Designing a minibinder against the cysteine protease Prp

The target is the ribosomal processing cysteine protease Prp from Levilactobacillus bambusae.

Target sequence: MNLILTLIRMNRRDTVIHVKMDRTETQARISIYGHAMQAPYGNDIVCAGISTLFTGVANYLSHATADLHPNESIVTAVDLDAGDERLLSMFRETVAEIAMAYPNNVELWTWSDGDGRQE

Starting binder: PPPPSPDSIRVTARSPGFRAFIALLARPVLKILSGKMDDARLLELYRELKAVADRERARGNDDISVSLVRRDDDQ

A model of the two together, with the target as the first chain:
Amino acid sequence: MNLILTLIRMNRRDTVIHVKMDRTETQARISIYGHAMQAPYGNDIVCAGISTLFTGVANYLSHATADLHPNESIVTAVDLDAGDERLLSMFRETVAEIAMAYPNNVELWTWSDGDGRQE
Amino acid sequence: PPPPSPDSIRVTARSPGFRAFIALLARPVLKILSGKMDDARLLELYRELKAVADRERARGNDDISVSLVRRDDDQ
Repeated sequence: MNLILTLIRMNRRDTVIHVKMDRTETQARISIYGHAMQAPYGNDIVCAGISTLFTGVANYLSHATADLHPNESIVTAVDLDAGDERLLSMFRETVAEIAMAYPNNVELWTWSDGDGRQE
Repeated sequence: PPPPSPDSIRVTARSPGFRAFIALLARPVLKILSGKMDDARLLELYRELKAVADRERARGNDDISVSLVRRDDDQ
């Protein structure tokens, strides 16, 4: 067994950031969580991008509550109006673009928007 | 999703007053996502955010709520 192959296996998937979006007609929930970040190149940039997007929607959604855990950040929004829908669409599409650019670092899960991609 | 943490910070804002927290939220969310947050650092963050919320309340802005949610407080 080659030590280099063993080390590569041990490092796989431990830097993936998970963005999960759920929604109903009038509510949306965004959860972000990730593994411990001994980051290869690119992970610090992805973390900064995702955290900035999350902070932005948490601050600008009309009726939102943020729950910050040491290993997960959650925003729940209720009574969505048209401006909130535009913010959620911007968040989803921008995260999707980041996930396409950094497929080993970000996974996006959405159940209610018809996005069929799951990583 | 990861297992529930024993402590969390809940931030609720329903008006333009919450937007004054933007800089205070960005760094904590980044630290959480980077895996650099633990329970002790979360408590320090809570104290900082609570102080900001209390100052806003003293100015008449009641739209901002910051609370520490502990495992024993889940009722």

Every structure and binding outcome here is a computed prediction, and nothing has been measured.

Round 1 tries L25R+L33R in the binder's second helix. L25 rests on target T55, while L33 sits among target I17, I32, C47, I50 and S51. The variant shows poorer predicted binding and is dropped. It has no reliable placement on the target. A charged arginine probably suits the largely nonpolar patch around L33 badly, though either substitution could be responsible.

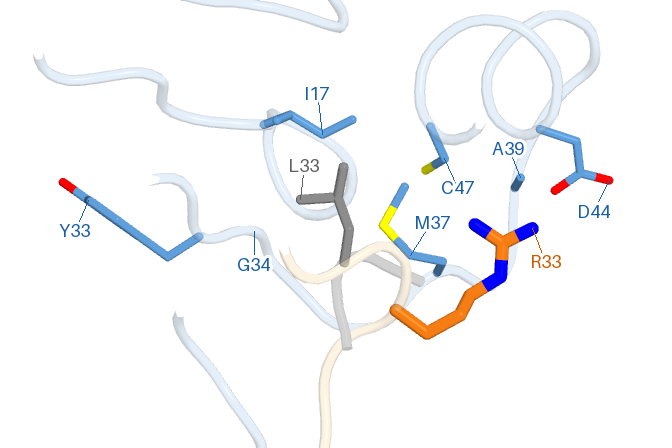
L33R overlaid on the earlier pose near target I17, Y33 and C47, with the old side chain gray, the new one orange and target residues blue. Each close-up shows one of several predicted models, with close polar atoms joined by dashes; the text counts only contacts that most of the models share.

Round 2 is P16E+F18M. Binder P16, in a loop, has no steady contact, and F18, in the first helix, only grazes target N59. With both applied, predicted binding is enhanced, and this becomes the baseline. M18 packs against N59, while E16 finds no steady partner. Elsewhere, binder S8 hydrogen-bonds to target H69 and binder R71 forms a salt bridge with target E72. Flexible methionine may settle against the target helix more easily than a rigid ring, but the pair shares the credit.

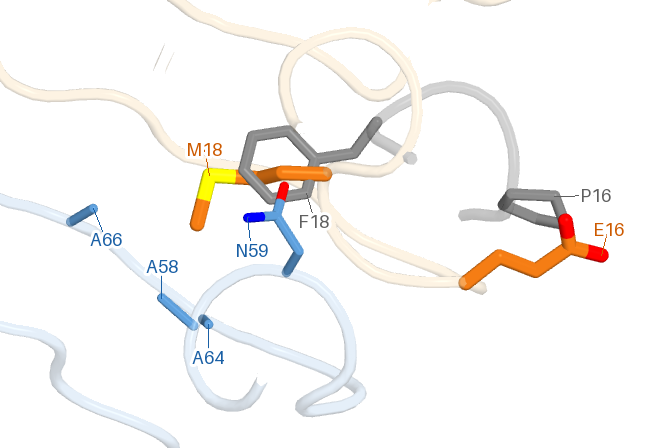
P16E+F18M, with target A58, N59, A64 and A66.

Round 3 puts A13I+R14Q into the binder's first strand. A13 makes a backbone hydrogen bond with target A64, and R14 brushes target S62 and H63. Following these substitutions, the binder is expected to bind far less tightly, so the baseline stands. No dependable pose emerges. Added bulk at position 13 may disturb the pairing of binder and target strands, although R14Q could contribute.

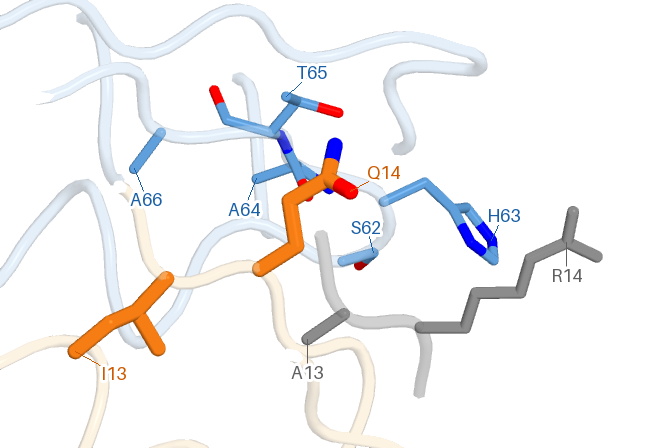
A13I+R14Q overlaid on the earlier pose, with target S62 through A66.

Round 4 tests V11I in the same strand, where the valine's backbone bonds to target A66. The mutant's modelled binding is stronger, and I11 carries forward. The backbone bond persists with no new contact, so the contacts do not explain the gain. Isoleucine plausibly keeps valine's preference for strands while adding a little nonpolar surface.

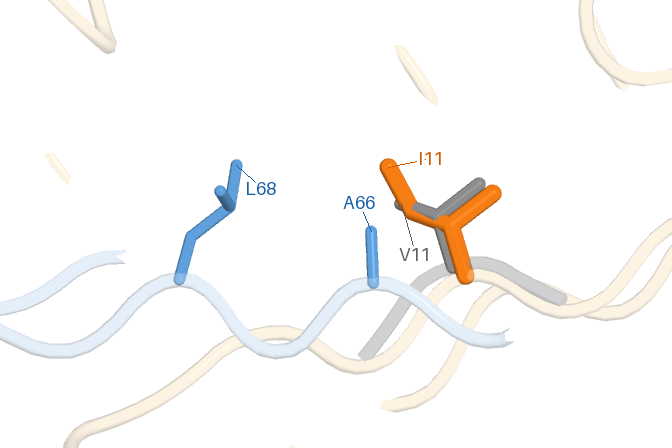
V11I, with target A66 and L68.

Round 5 makes A13Q alone, at the alanine paired with target A64. Predicted affinity worsens sharply, and the alanine stays. The binder has no convincing position on the target. Since a polar replacement fares as badly as the pair containing isoleucine, side-chain size looks a likelier problem than polarity.

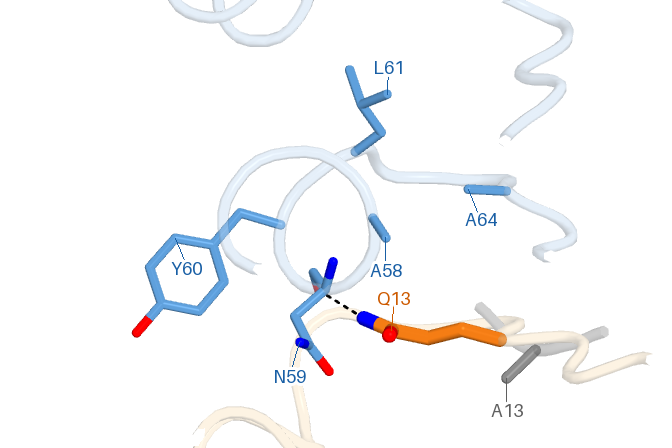
A13Q, with target A58, N59, Y60, L61 and A64.

Round 6 combines R19Y+L33M. Binder R19, in the first helix, lies against target Y60, and L33 contacts target I17, I32, Y33, C47 and I50. The variant shows much poorer predicted binding and is set aside. Its placement is too uncertain to read contacts from. Methionine is nonpolar too, so either leucine's branched shape matters or the cost lies in trading a flexible, charged arginine for a ring.

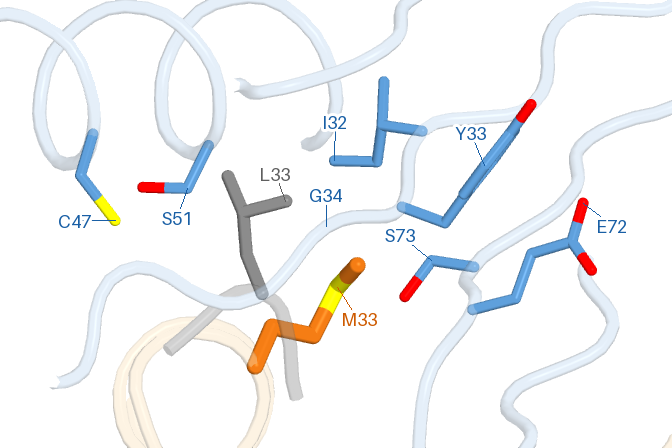
L33M overlaid on the earlier pose, with target I32, Y33, C47 and S51.

Round 7 tries S15Q in the loop after the binder's first strand, where the serine's backbone bonds to target S62. With it applied, computed binding is greatly reduced, and the baseline keeps serine. The complex has no trustworthy pose. Glutamine offers the same backbone groups, so the old contact gives no clear explanation.

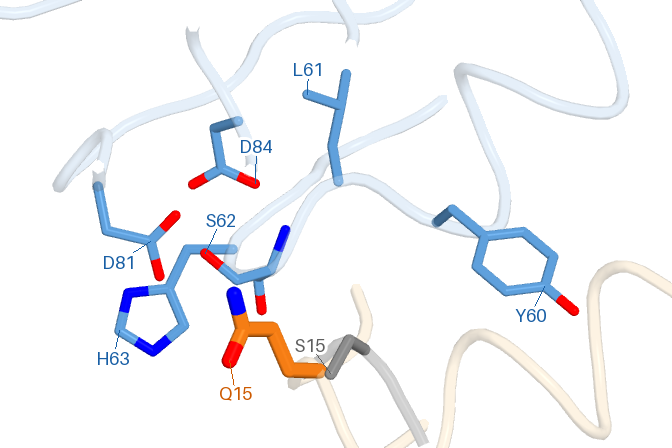
S15Q overlaid on the earlier pose, with target Y60, L61, S62 and H63.

Round 8 is I22A+L45A. Binder I22, between the first two helices, packs on target N59 and bonds to it through the backbone. L45, in the third helix, just reaches target L68. After the swap, the binder is predicted to bind more tightly, and both alanines join the baseline. A22 keeps the hydrogen bond without the packing, and A45 has no steady contact. Meanwhile binder I11 now packs on target A66 and L68, and binder D7 on target P70. Trimming bulk may let the strand sit closer, though neither substitution is tested alone.

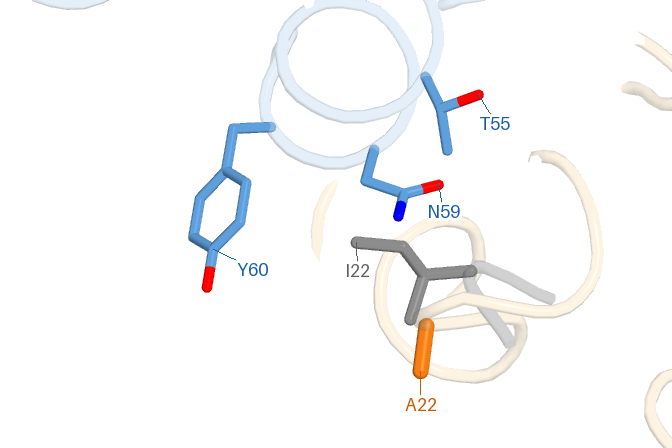
I22A, with target T55, N59 and Y60.

Round 9 brings M18I+R71H. Binder M18 touches target N59 and A64, while R71, near the binder's tail, lies on target H69 and forms a salt bridge with target E72. Predicted binding is heavily diminished, and the mutant is discarded. It yields no reliable pose. Histidine is shorter than arginine and mostly uncharged, and isoleucine is stiffer than methionine, so either could undo a useful fit.

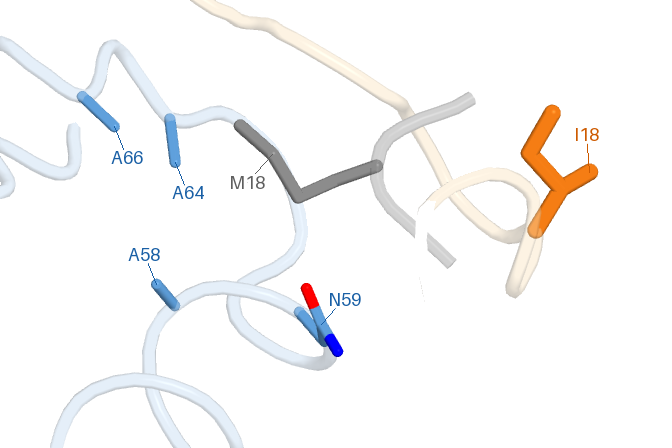
M18I overlaid on the earlier pose, with target A58, N59, A64 and A66.

Round 10 tests D7W at the start of the binder's first strand, where the aspartate rests against target P70. Modelled affinity worsens, leaving the baseline unchanged. The tryptophan only skims P70. Binder L25 gains packing on target T55, but I11 loses target L68 and T12 loses a hydrogen bond to target T65. The large ring may shift the strand without gaining much itself.

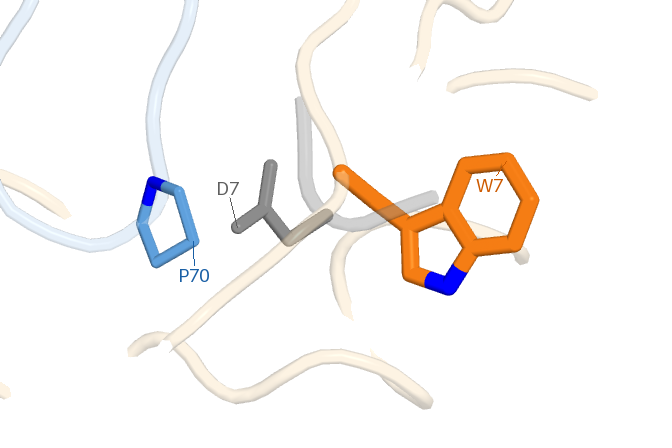
D7W, with target P70.

Round 11 pairs D7W+S15Q, replacing the aspartate beside target P70 and the serine bonded to target S62. This variant shows better predicted binding and becomes the baseline. W7 still hardly meets P70, and Q15 keeps the backbone bond. The losses at binder I11 and T12 recur, but binder I9 now packs on target L68, and E16 packs on target Y60 and forms a backbone bond with S62.

Each substitution hurt alone, although S15Q was tried before the alanines at 22 and 45 arrived. The benefit therefore seems to depend on context, perhaps through a loop that now lies better against the target.

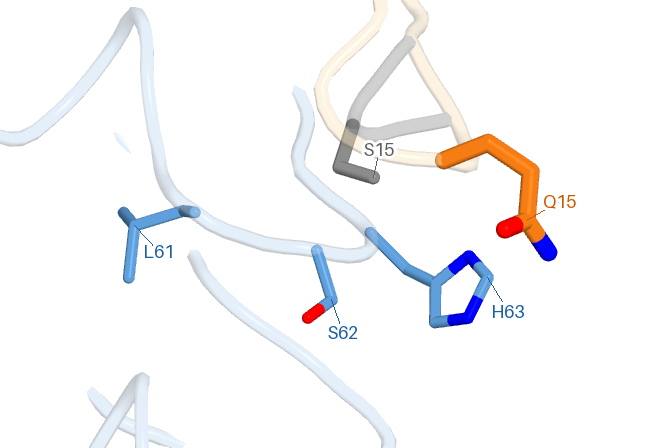
S15Q, with target L61, S62 and H63.

Round 12 makes I9L+A13W. Binder I9 packs on and backbone-bonds to target L68, and A13 pairs with target A64. With these applied, predicted binding falls steeply, and neither is kept. L9 preserves its contacts, and W13 reaches target A58, L61, A64, T65, A66 and V75. However, binder E16 loses Y60 and S62 on the target, and I11 loses its packing on A66. The ring may find room at its neighbors' expense, consistent with the other enlargements of A13, though I9L is not cleared.

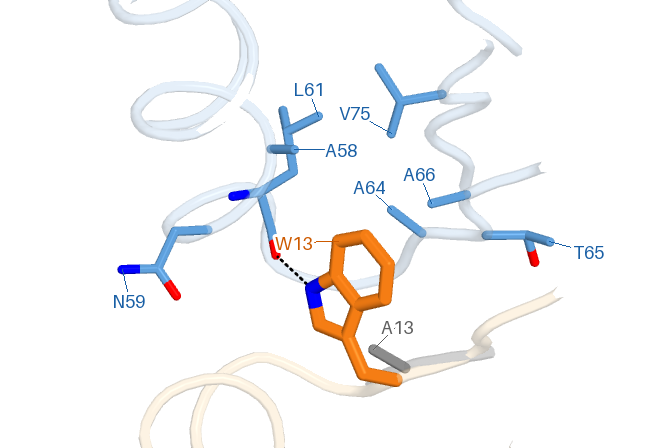
A13W, with target A58, L61, A64, T65, A66 and V75.

Round 13 tries E16P+M18F, restoring two starting residues. Binder E16 contacts target Y60 and S62, and M18 now spans target A58, N59, A64, T65 and A66. Following the reversal, the binder is expected to bind less tightly, so the baseline holds. F18 keeps most of that patch but misses T65, and P16 has no steady contact. Proline lacks a backbone NH and restricts the loop, which could explain the lost S62 bond.

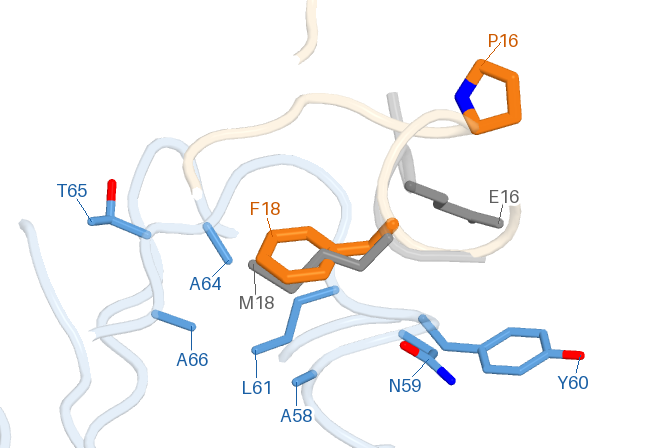
E16P+M18F, with target A58, N59, Y60, A64, T65 and A66.

Round 14 changes the binder's second helix with L30Y+I32M. L30 touches target C47 and S51, and binder I32 lies along target L68 through E72. The mutant's predicted binding is roughly preserved, and the baseline is retained. Y30 trades S51 for target A48, while M32 contacts target I32, N71, E72 and S73. These positions seem able to exchange one set of contacts for another, though opposing effects could also cancel.

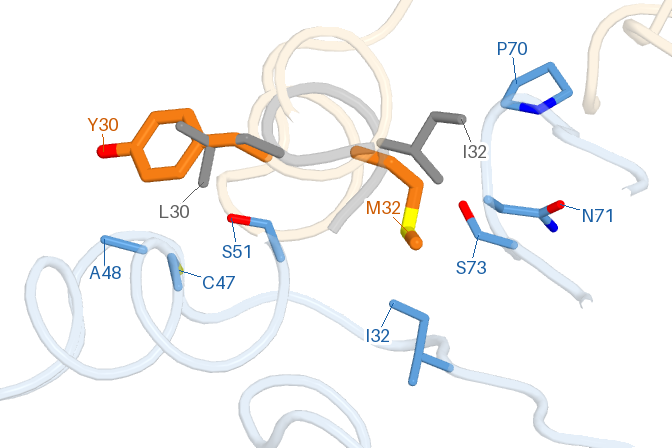
L30Y+I32M, with target I32, C47, A48, S51, N71 and S73.

Round 15 is R19A+R71K. Binder R19 packs on target N59 and Y60 and backbone-bonds to N59. R71 touches target H69, hydrogen-bonds to target N71 and pairs with target E72. Computed affinity is far worse, and both arginines stay. A19 has no steady contact, and K71 keeps only H69. Lysine retains the charge, so arginine's reach and broad hydrogen-bonding tip may matter, but the loss at position 19 could equally be responsible.

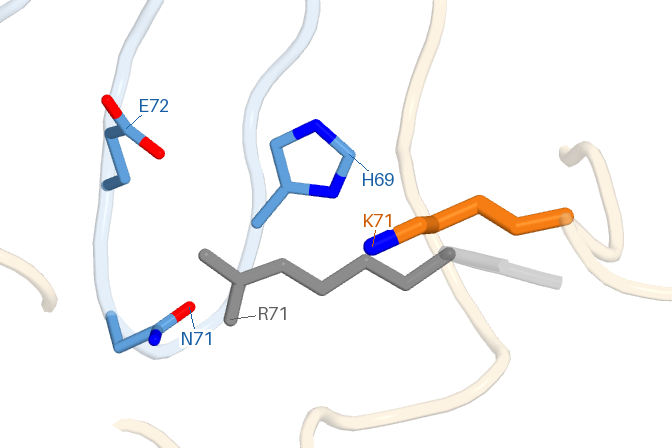
R71K, with target H69, N71 and E72.

Round 16 combines M18F+L30Y. Binder M18 covers target A58, N59 and A64 through A66, and L30 meets target C47 and S51. The variant shows much poorer predicted binding and is dropped. F18 again misses T65, and Y30 again swaps S51 for A48. As in round 13, binder I9 and I11 lose their packing on the target strand. Y30 was tolerated alongside M32, so suspicion falls on phenylalanine unseating the strand, without proof.

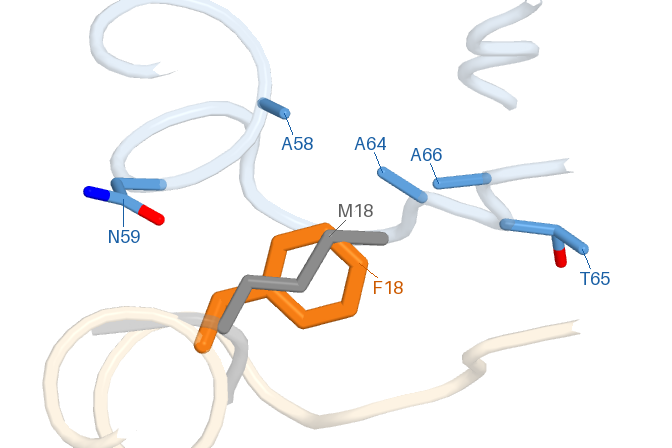
M18F, with target A58, N59, A64, T65 and A66.

Round 17 tests M37R+R71T. Binder M37, in the loop after the second helix, rests on target P70, and R71 engages target H69, N71 and E72. With both applied, modelled binding is greatly reduced, and the baseline remains. No credible pose results. Threonine cannot form the salt bridge, and arginine brings charge to a nonpolar contact, so both are plausible causes.

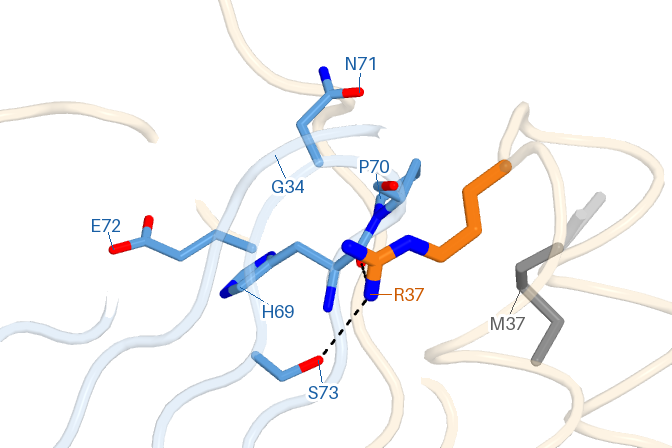
M37R, with target H69, P70, N71, E72 and S73.

The best design overall comes from round 11 and carries D7W+V11I+S15Q+P16E+F18M+I22A+L45A. It is predicted to bind far better than the start, with a confidently modelled interface.

Final binder: PPPPSPWSIRITARQEGMRAFAALLARPVLKILSGKMDDARLLEAYRELKAVADRERARGNDDISVSLVRRDDDQ

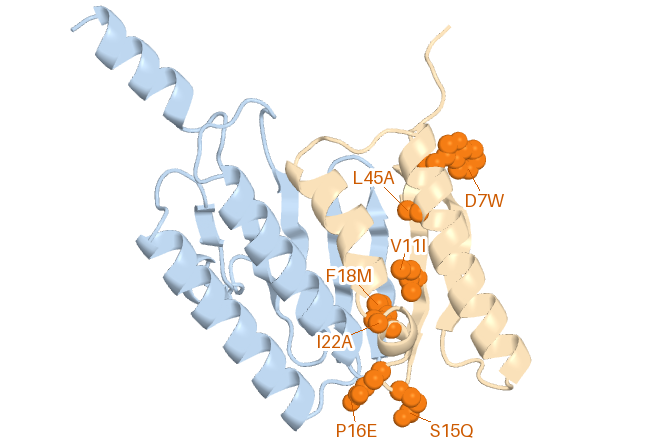
The final complex, with the target pale blue, the binder pale orange and side chains that differ from the start as orange spheres.

For this target, the predictions favor a binder strand whose backbone pairs with target L68, A66 and A64, followed by a loop bonded to target S62. On the binder, that means isoleucine at 9 and 11, a small alanine at 13, and R10 opposite target D67. Flexible M18 bridges the target's helix and strand, while E16 and R19 meet target Y60. Alanines at 22 and 45 are favored as a pair, as are W7 and Q15.

The binder's second helix offers nonpolar L25, V29 and L33 to the surface around target C47, I50, F54 and T55, with some apparent freedom at binder positions 30 and 32. Binder R71 supplies a long, charged side chain for target N71 and E72.

The predictions argue most directly against enlarging binder A13. They also disfavor proline at 16, a ring or branch at 18, and replacing R19, L33 or R71, although those changes were only tested in combination. Extra contacts from one large side chain are no assurance of better predicted binding, especially when neighboring residues lose theirs.